Side-chain changes in a minibinder against an NlpE N-terminal domain-containing protein

The target is a bacterial NlpE N-terminal domain-containing protein, or possibly one domain of it. Its site is a surface of strands and adjoining loops, beside a helical segment bearing two aromatic residues.

Target sequence: MKLLITTLLLISNLTLFAQSKAFAGDYNRTLTEEGKHNIEYKLTLNQDGTFLFHSYSKIQEGTPPEVNKYGKGKWTSKDNVITFSSNKKEDFDDKYTLDFNNSKARFVTKNPKDKTDQVIKTKLTFLESGIFWMKKLDIFKA

Starting binder, 65 residues: NMSEEEKKKFRQQLQEYNLFFSVAMKQFIEKYKENPDASEEEIIKDLSDLLKYFTEEFIKILKSQ

The binder's first helix lies across target Leu31, Ile39 and Ile59, with salt bridges to target Arg29 and Lys69. Its second helix meets target Lys135 and Lys136, and both helices touch target Phe132. All structures and changes in binding described here are computed, not measured.

Round 1. Introducing Y53R into the binder raises its predicted affinity for the target. On the second helix, Tyr53 rests against target Phe132 and Lys135 and hydrogen-bonds to the Phe132 backbone. Arginine keeps only the Lys135 contact and brings like charges together, so the local contacts do not explain the gain. This variant becomes the running best.

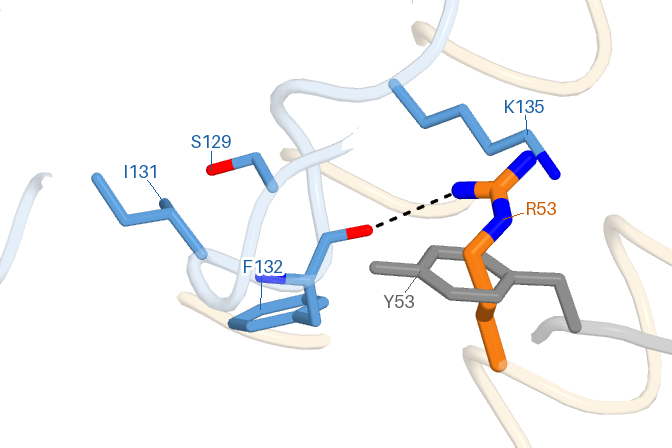
Y53R beside target Phe132 and Lys135, with the old side chain in gray, the new one in orange and target residues in blue. Dashes in these pictures mark polar contacts in a single prediction; only those that persist from model to model count as bonds in the text.

Round 2. Carrying F20Y+E56K, the binder is predicted to bind like the running best. On the first helix, Tyr20 meets target Ile39, Phe132 and Trp133 just as phenylalanine does. Position 56, on the second helix, makes no lasting contact with either charge. Neither change is kept.

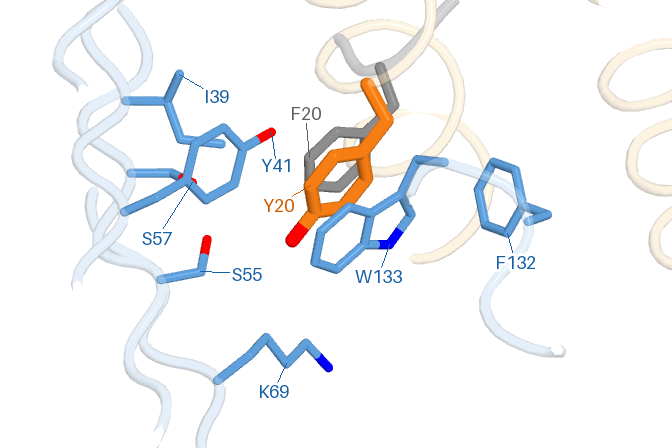
F20Y among target Ile39, Tyr41, Phe132 and Trp133.

Round 3. With F20Y alone, predicted binding stays put. The ring keeps the same three hydrophobic partners, which suggests that the added hydroxyl is accommodated without net benefit. The binder retains Phe20.

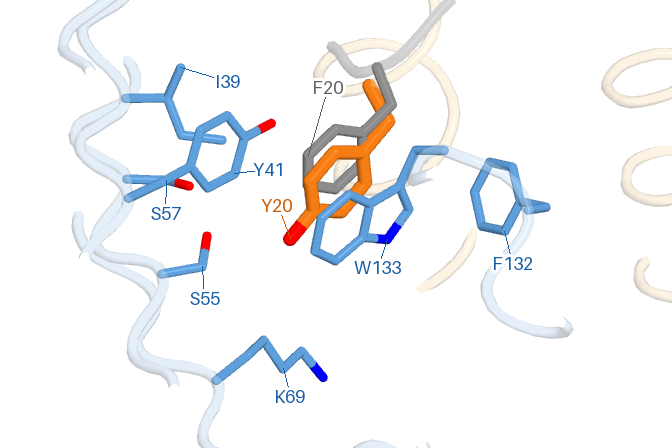
F20Y with target Ile39, Ser55, Lys69, Phe132 and Trp133.

Round 4. Introducing E16I+E57V lowers the binder's predicted affinity. On the first helix, position 16 trades a salt bridge with target Lys69 for nonpolar contact with target Val67. On the second, Val57 touches target Phe132, as glutamate does. The lost bridge is a plausible cost, but either change could be responsible, and both are dropped.

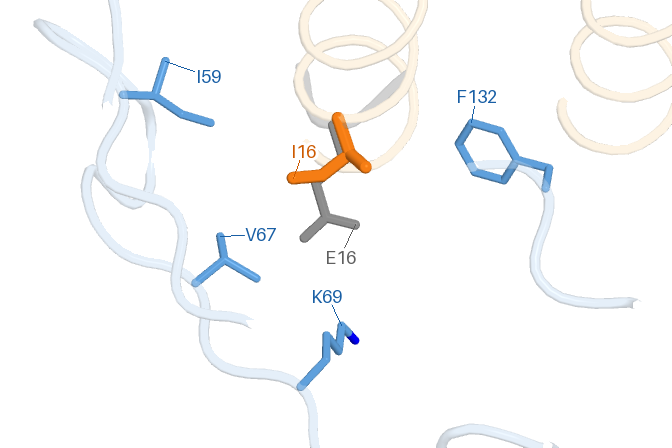
E16I near target Ile59, Val67 and Lys69.

Round 5. Carrying F20M+F54D, the binder is expected to bind far worse than the running best. Binder Phe20 and Phe54 approach target Phe132 from separate helices, and with both replaced the binder cannot be placed reliably. Removing two rings and putting a charge beside a hydrophobic patch probably undermines the interface. The pair is discarded.

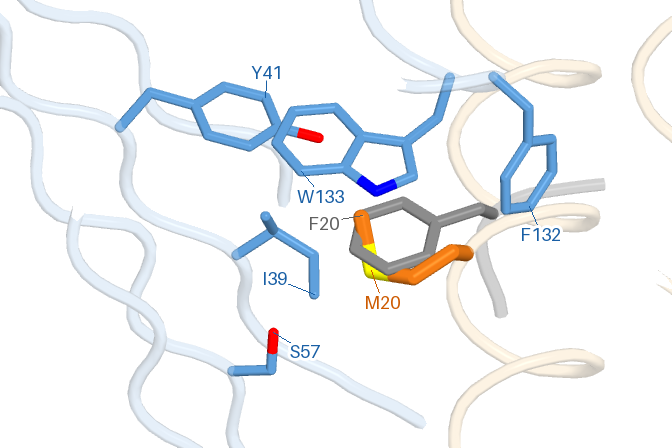
F20M with target Ile39, Phe132 and Trp133.

Round 6. With F54M, predicted binding goes down sharply. Phe54 lies against target Phe132, whereas the methionine variant has no dependable bound arrangement. A flexible hydrophobic chain is apparently no substitute for a ring here, and Phe54 stays.

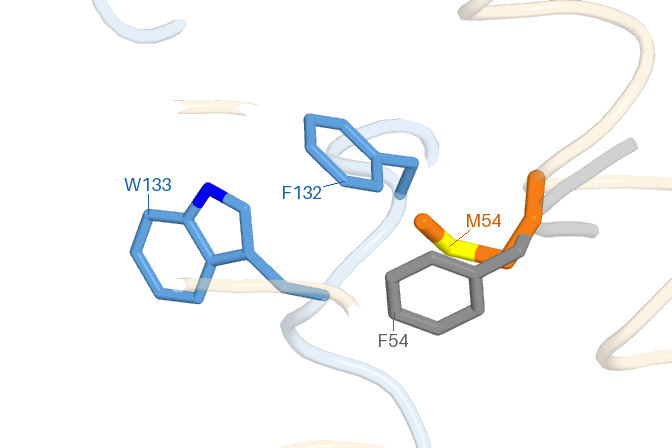
F54M beside target Phe132 and Trp133.

Round 7. Introducing L19M+F54Y raises the computed affinity. On the first helix, Met19 keeps leucine's contacts with target His37, Ile39 and Ile59 and also reaches target Ser57, perhaps through its greater length. Tyr54 preserves the ring contact with target Phe132, while binder Ser22 and Lys26 newly engage target Glu33. This round cannot divide the credit, and both changes are carried forward.

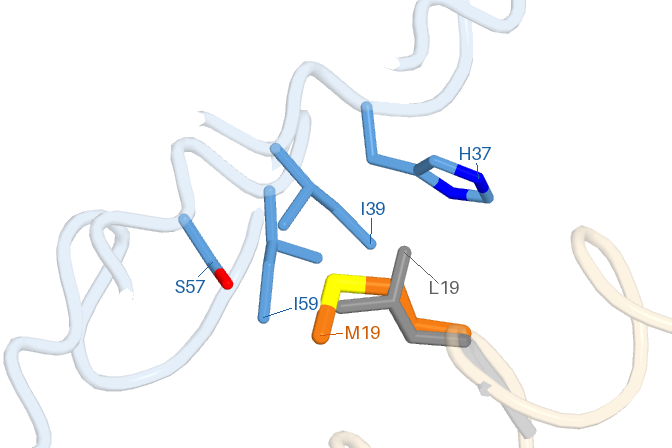
L19M among target His37, Ile39, Ser57 and Ile59.

Round 8. Carrying R53I, the binder is predicted to bind better than the running best. Arg53 holds a positive charge near target Lys135, whereas isoleucine lies against both Lys135 and its neighbor Lys136. The likely benefit is relief of repulsion, together with a nonpolar surface for the lysines' hydrocarbon stems. Binder Gln27 also gains a hydrogen bond to target Arg29. The change is kept.

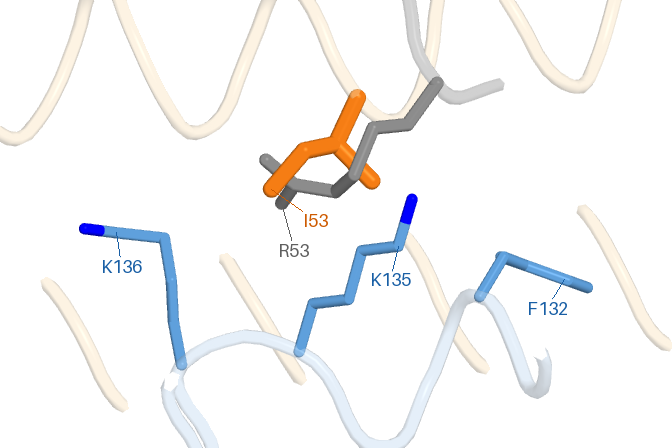
R53I with target Phe132, Lys135 and Lys136.

Round 9. With Y54F+E57L, computed binding falls steeply. Binder Tyr54 and Glu57 both touch target Phe132 in the running best. The variant yields no trustworthy complex, so contacts cannot show which change does the harm. Neither is retained.

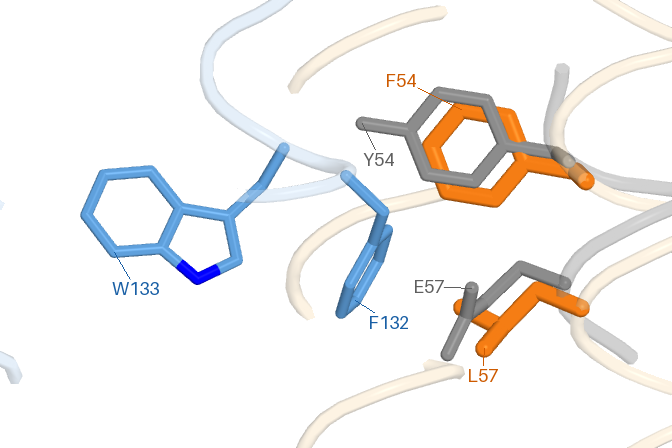
Y54F+E57L beside target Phe132 and Trp133.

Round 10. Introducing Q15M+F20V leaves predicted affinity about the same. On the first helix, Met15 gives up glutamine's hydrogen bonds to the backbone of target Thr63 and Pro64, keeps target Ile59 and Gly62, and adds Glu61 between them. The smaller Val20 still touches the target's aromatic pair but loses Ile39. New contacts from binder Lys8, Gln12 and Glu16 may offset these losses. The running best stands.

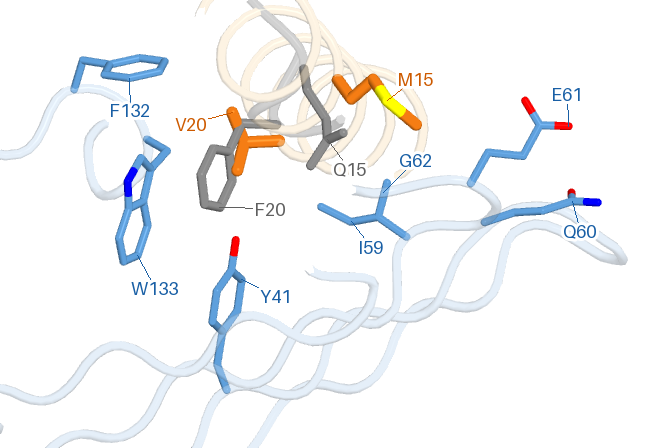
Q15M+F20V with target Ile59, Glu61, Gly62, Phe132 and Trp133.

Round 11. Carrying L50I, the binder is expected to bind like the running best. Either isomer, on the second helix, rests against target Lys136. Binder Asp49 gains a salt bridge to that lysine without evident benefit, and Leu50 remains.

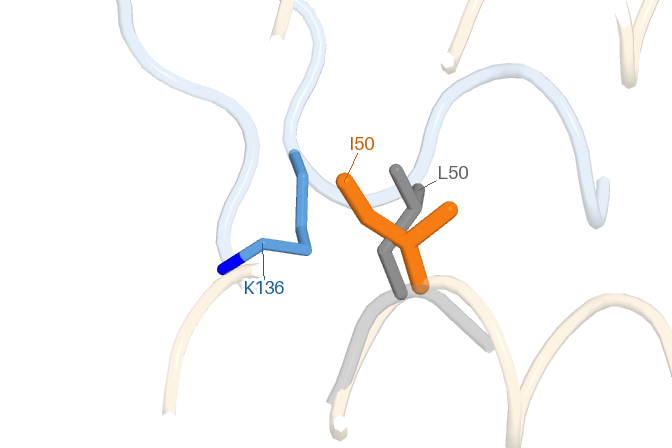
L50I beside target Lys136.

Round 12. With Y54F alone, predicted binding goes down. Both rings touch target Phe132, so the contacts do not reveal why the hydroxyl helps. The reversal does suggest that tyrosine contributes to the gain in round 7, and Tyr54 stays.

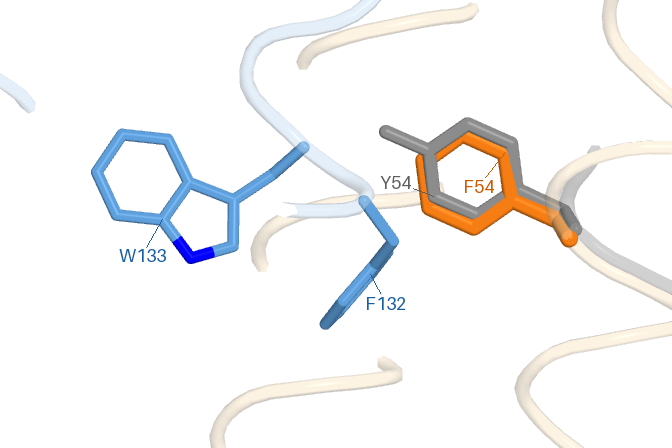
Y54F next to target Phe132 and Trp133.

Round 13. Introducing E57L greatly lowers predicted affinity. Leucine touches target Phe132 just as glutamate does, leaving the loss unexplained by contacts. This change could account for much of the fall in round 9, and it shows that an aromatic neighbor does not always call for a more hydrophobic partner. Glu57 is retained.

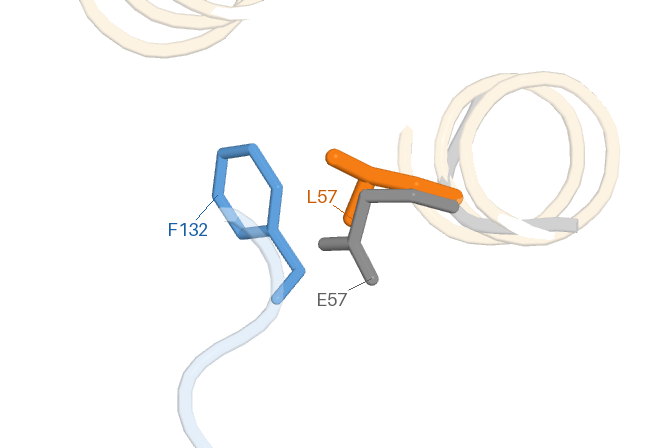
E57L beside target Phe132.

Round 14. Carrying F20Y+V23A, the binder is predicted to bind better than the running best. Tyr20 keeps target Ile39, Phe132 and Trp133. One helical turn away, Ala23 retains valine's contact with target Leu31 but releases Ile39, and binder Gln27 gains contact with target Asp138. Since F20Y alone is neutral in an earlier background, alanine may let the helix settle more comfortably, or the two may cooperate. Both are carried forward.

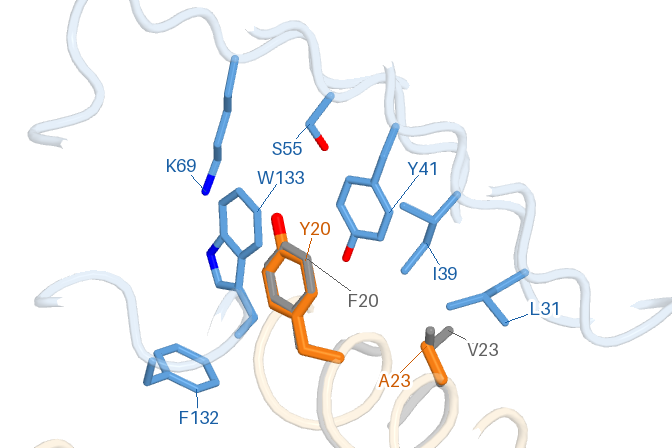
F20Y+V23A among target Leu31, Ile39, Phe132 and Trp133.

Round 15. With A23Y+Q27H, computed binding drops a long way. Tyr23 extends beyond target Leu31 to Thr32, Glu33, His37 and Ile39, adding hydrogen bonds. His27, however, only grazes target Arg29, losing glutamine's hydrogen bonds to that residue and to the backbone of target Lys136 and Asp138. Binder Glu30 also loses its salt bridge to Arg29. The broken polar network probably outweighs the new contacts, though either change could cause the disruption. Both are rejected.

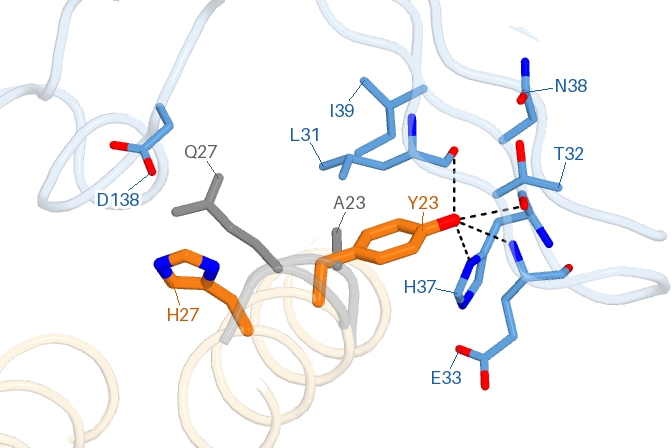
A23Y+Q27H with target Leu31, Glu33, His37, Ile39 and Asp138.

Round 16. Introducing D46Y+Y54W lowers predicted affinity. On the second helix, Tyr46 replaces a salt bridge to target Lys136 with simple contact, while Trp54 reaches target Trp133 as well as Phe132. The lost charge pair, the bulkier ring or both may be the cost. Neither change is kept.

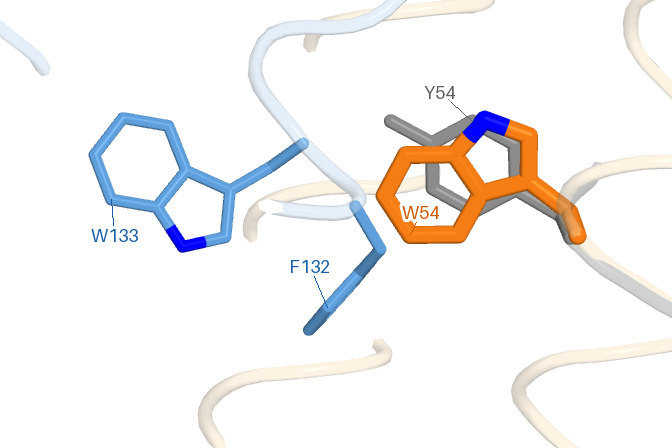
Y54W beside target Phe132 and Trp133.

The overall best is the design from round 14. It differs from the start by L19M+F20Y+V23A+Y53I+F54Y and is predicted to bind far better, in a confidently modelled complex.

Final binder: NMSEEEKKKFRQQLQEYNMYFSAAMKQFIEKYKENPDASEEEIIKDLSDLLKIYTEEFIKILKSQ

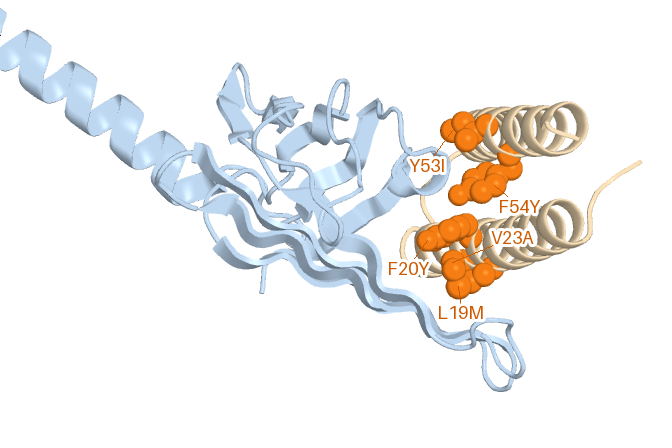
The whole final complex, with the target in pale blue, the binder in pale orange and side chains that differ from the start as orange spheres.

The predictions favor a binder that surrounds target Phe132 and covers the neighboring hydrophobic strands. The clearest preferences lie on the second helix: a ring at position 54, with tyrosine ahead of phenylalanine; glutamate at 57; and isoleucine at 53, ahead of arginine or tyrosine beside the target's lysines. On the first helix, the favored combination is a flexible Met19, an aromatic Tyr20 and a small Ala23, although none is shown to help alone.

Around this center, the predictions favor keeping binder Glu16 opposite target Lys69, binder Gln27 and Glu30 opposite target Arg29, and binder Asp46 opposite target Lys136, on evidence from paired changes only. They disfavor a nonaromatic residue at binder position 54, leucine at 57, a bulky residue at 23 combined with histidine at 27, and variants that exchange these salt bridges for nonpolar contact.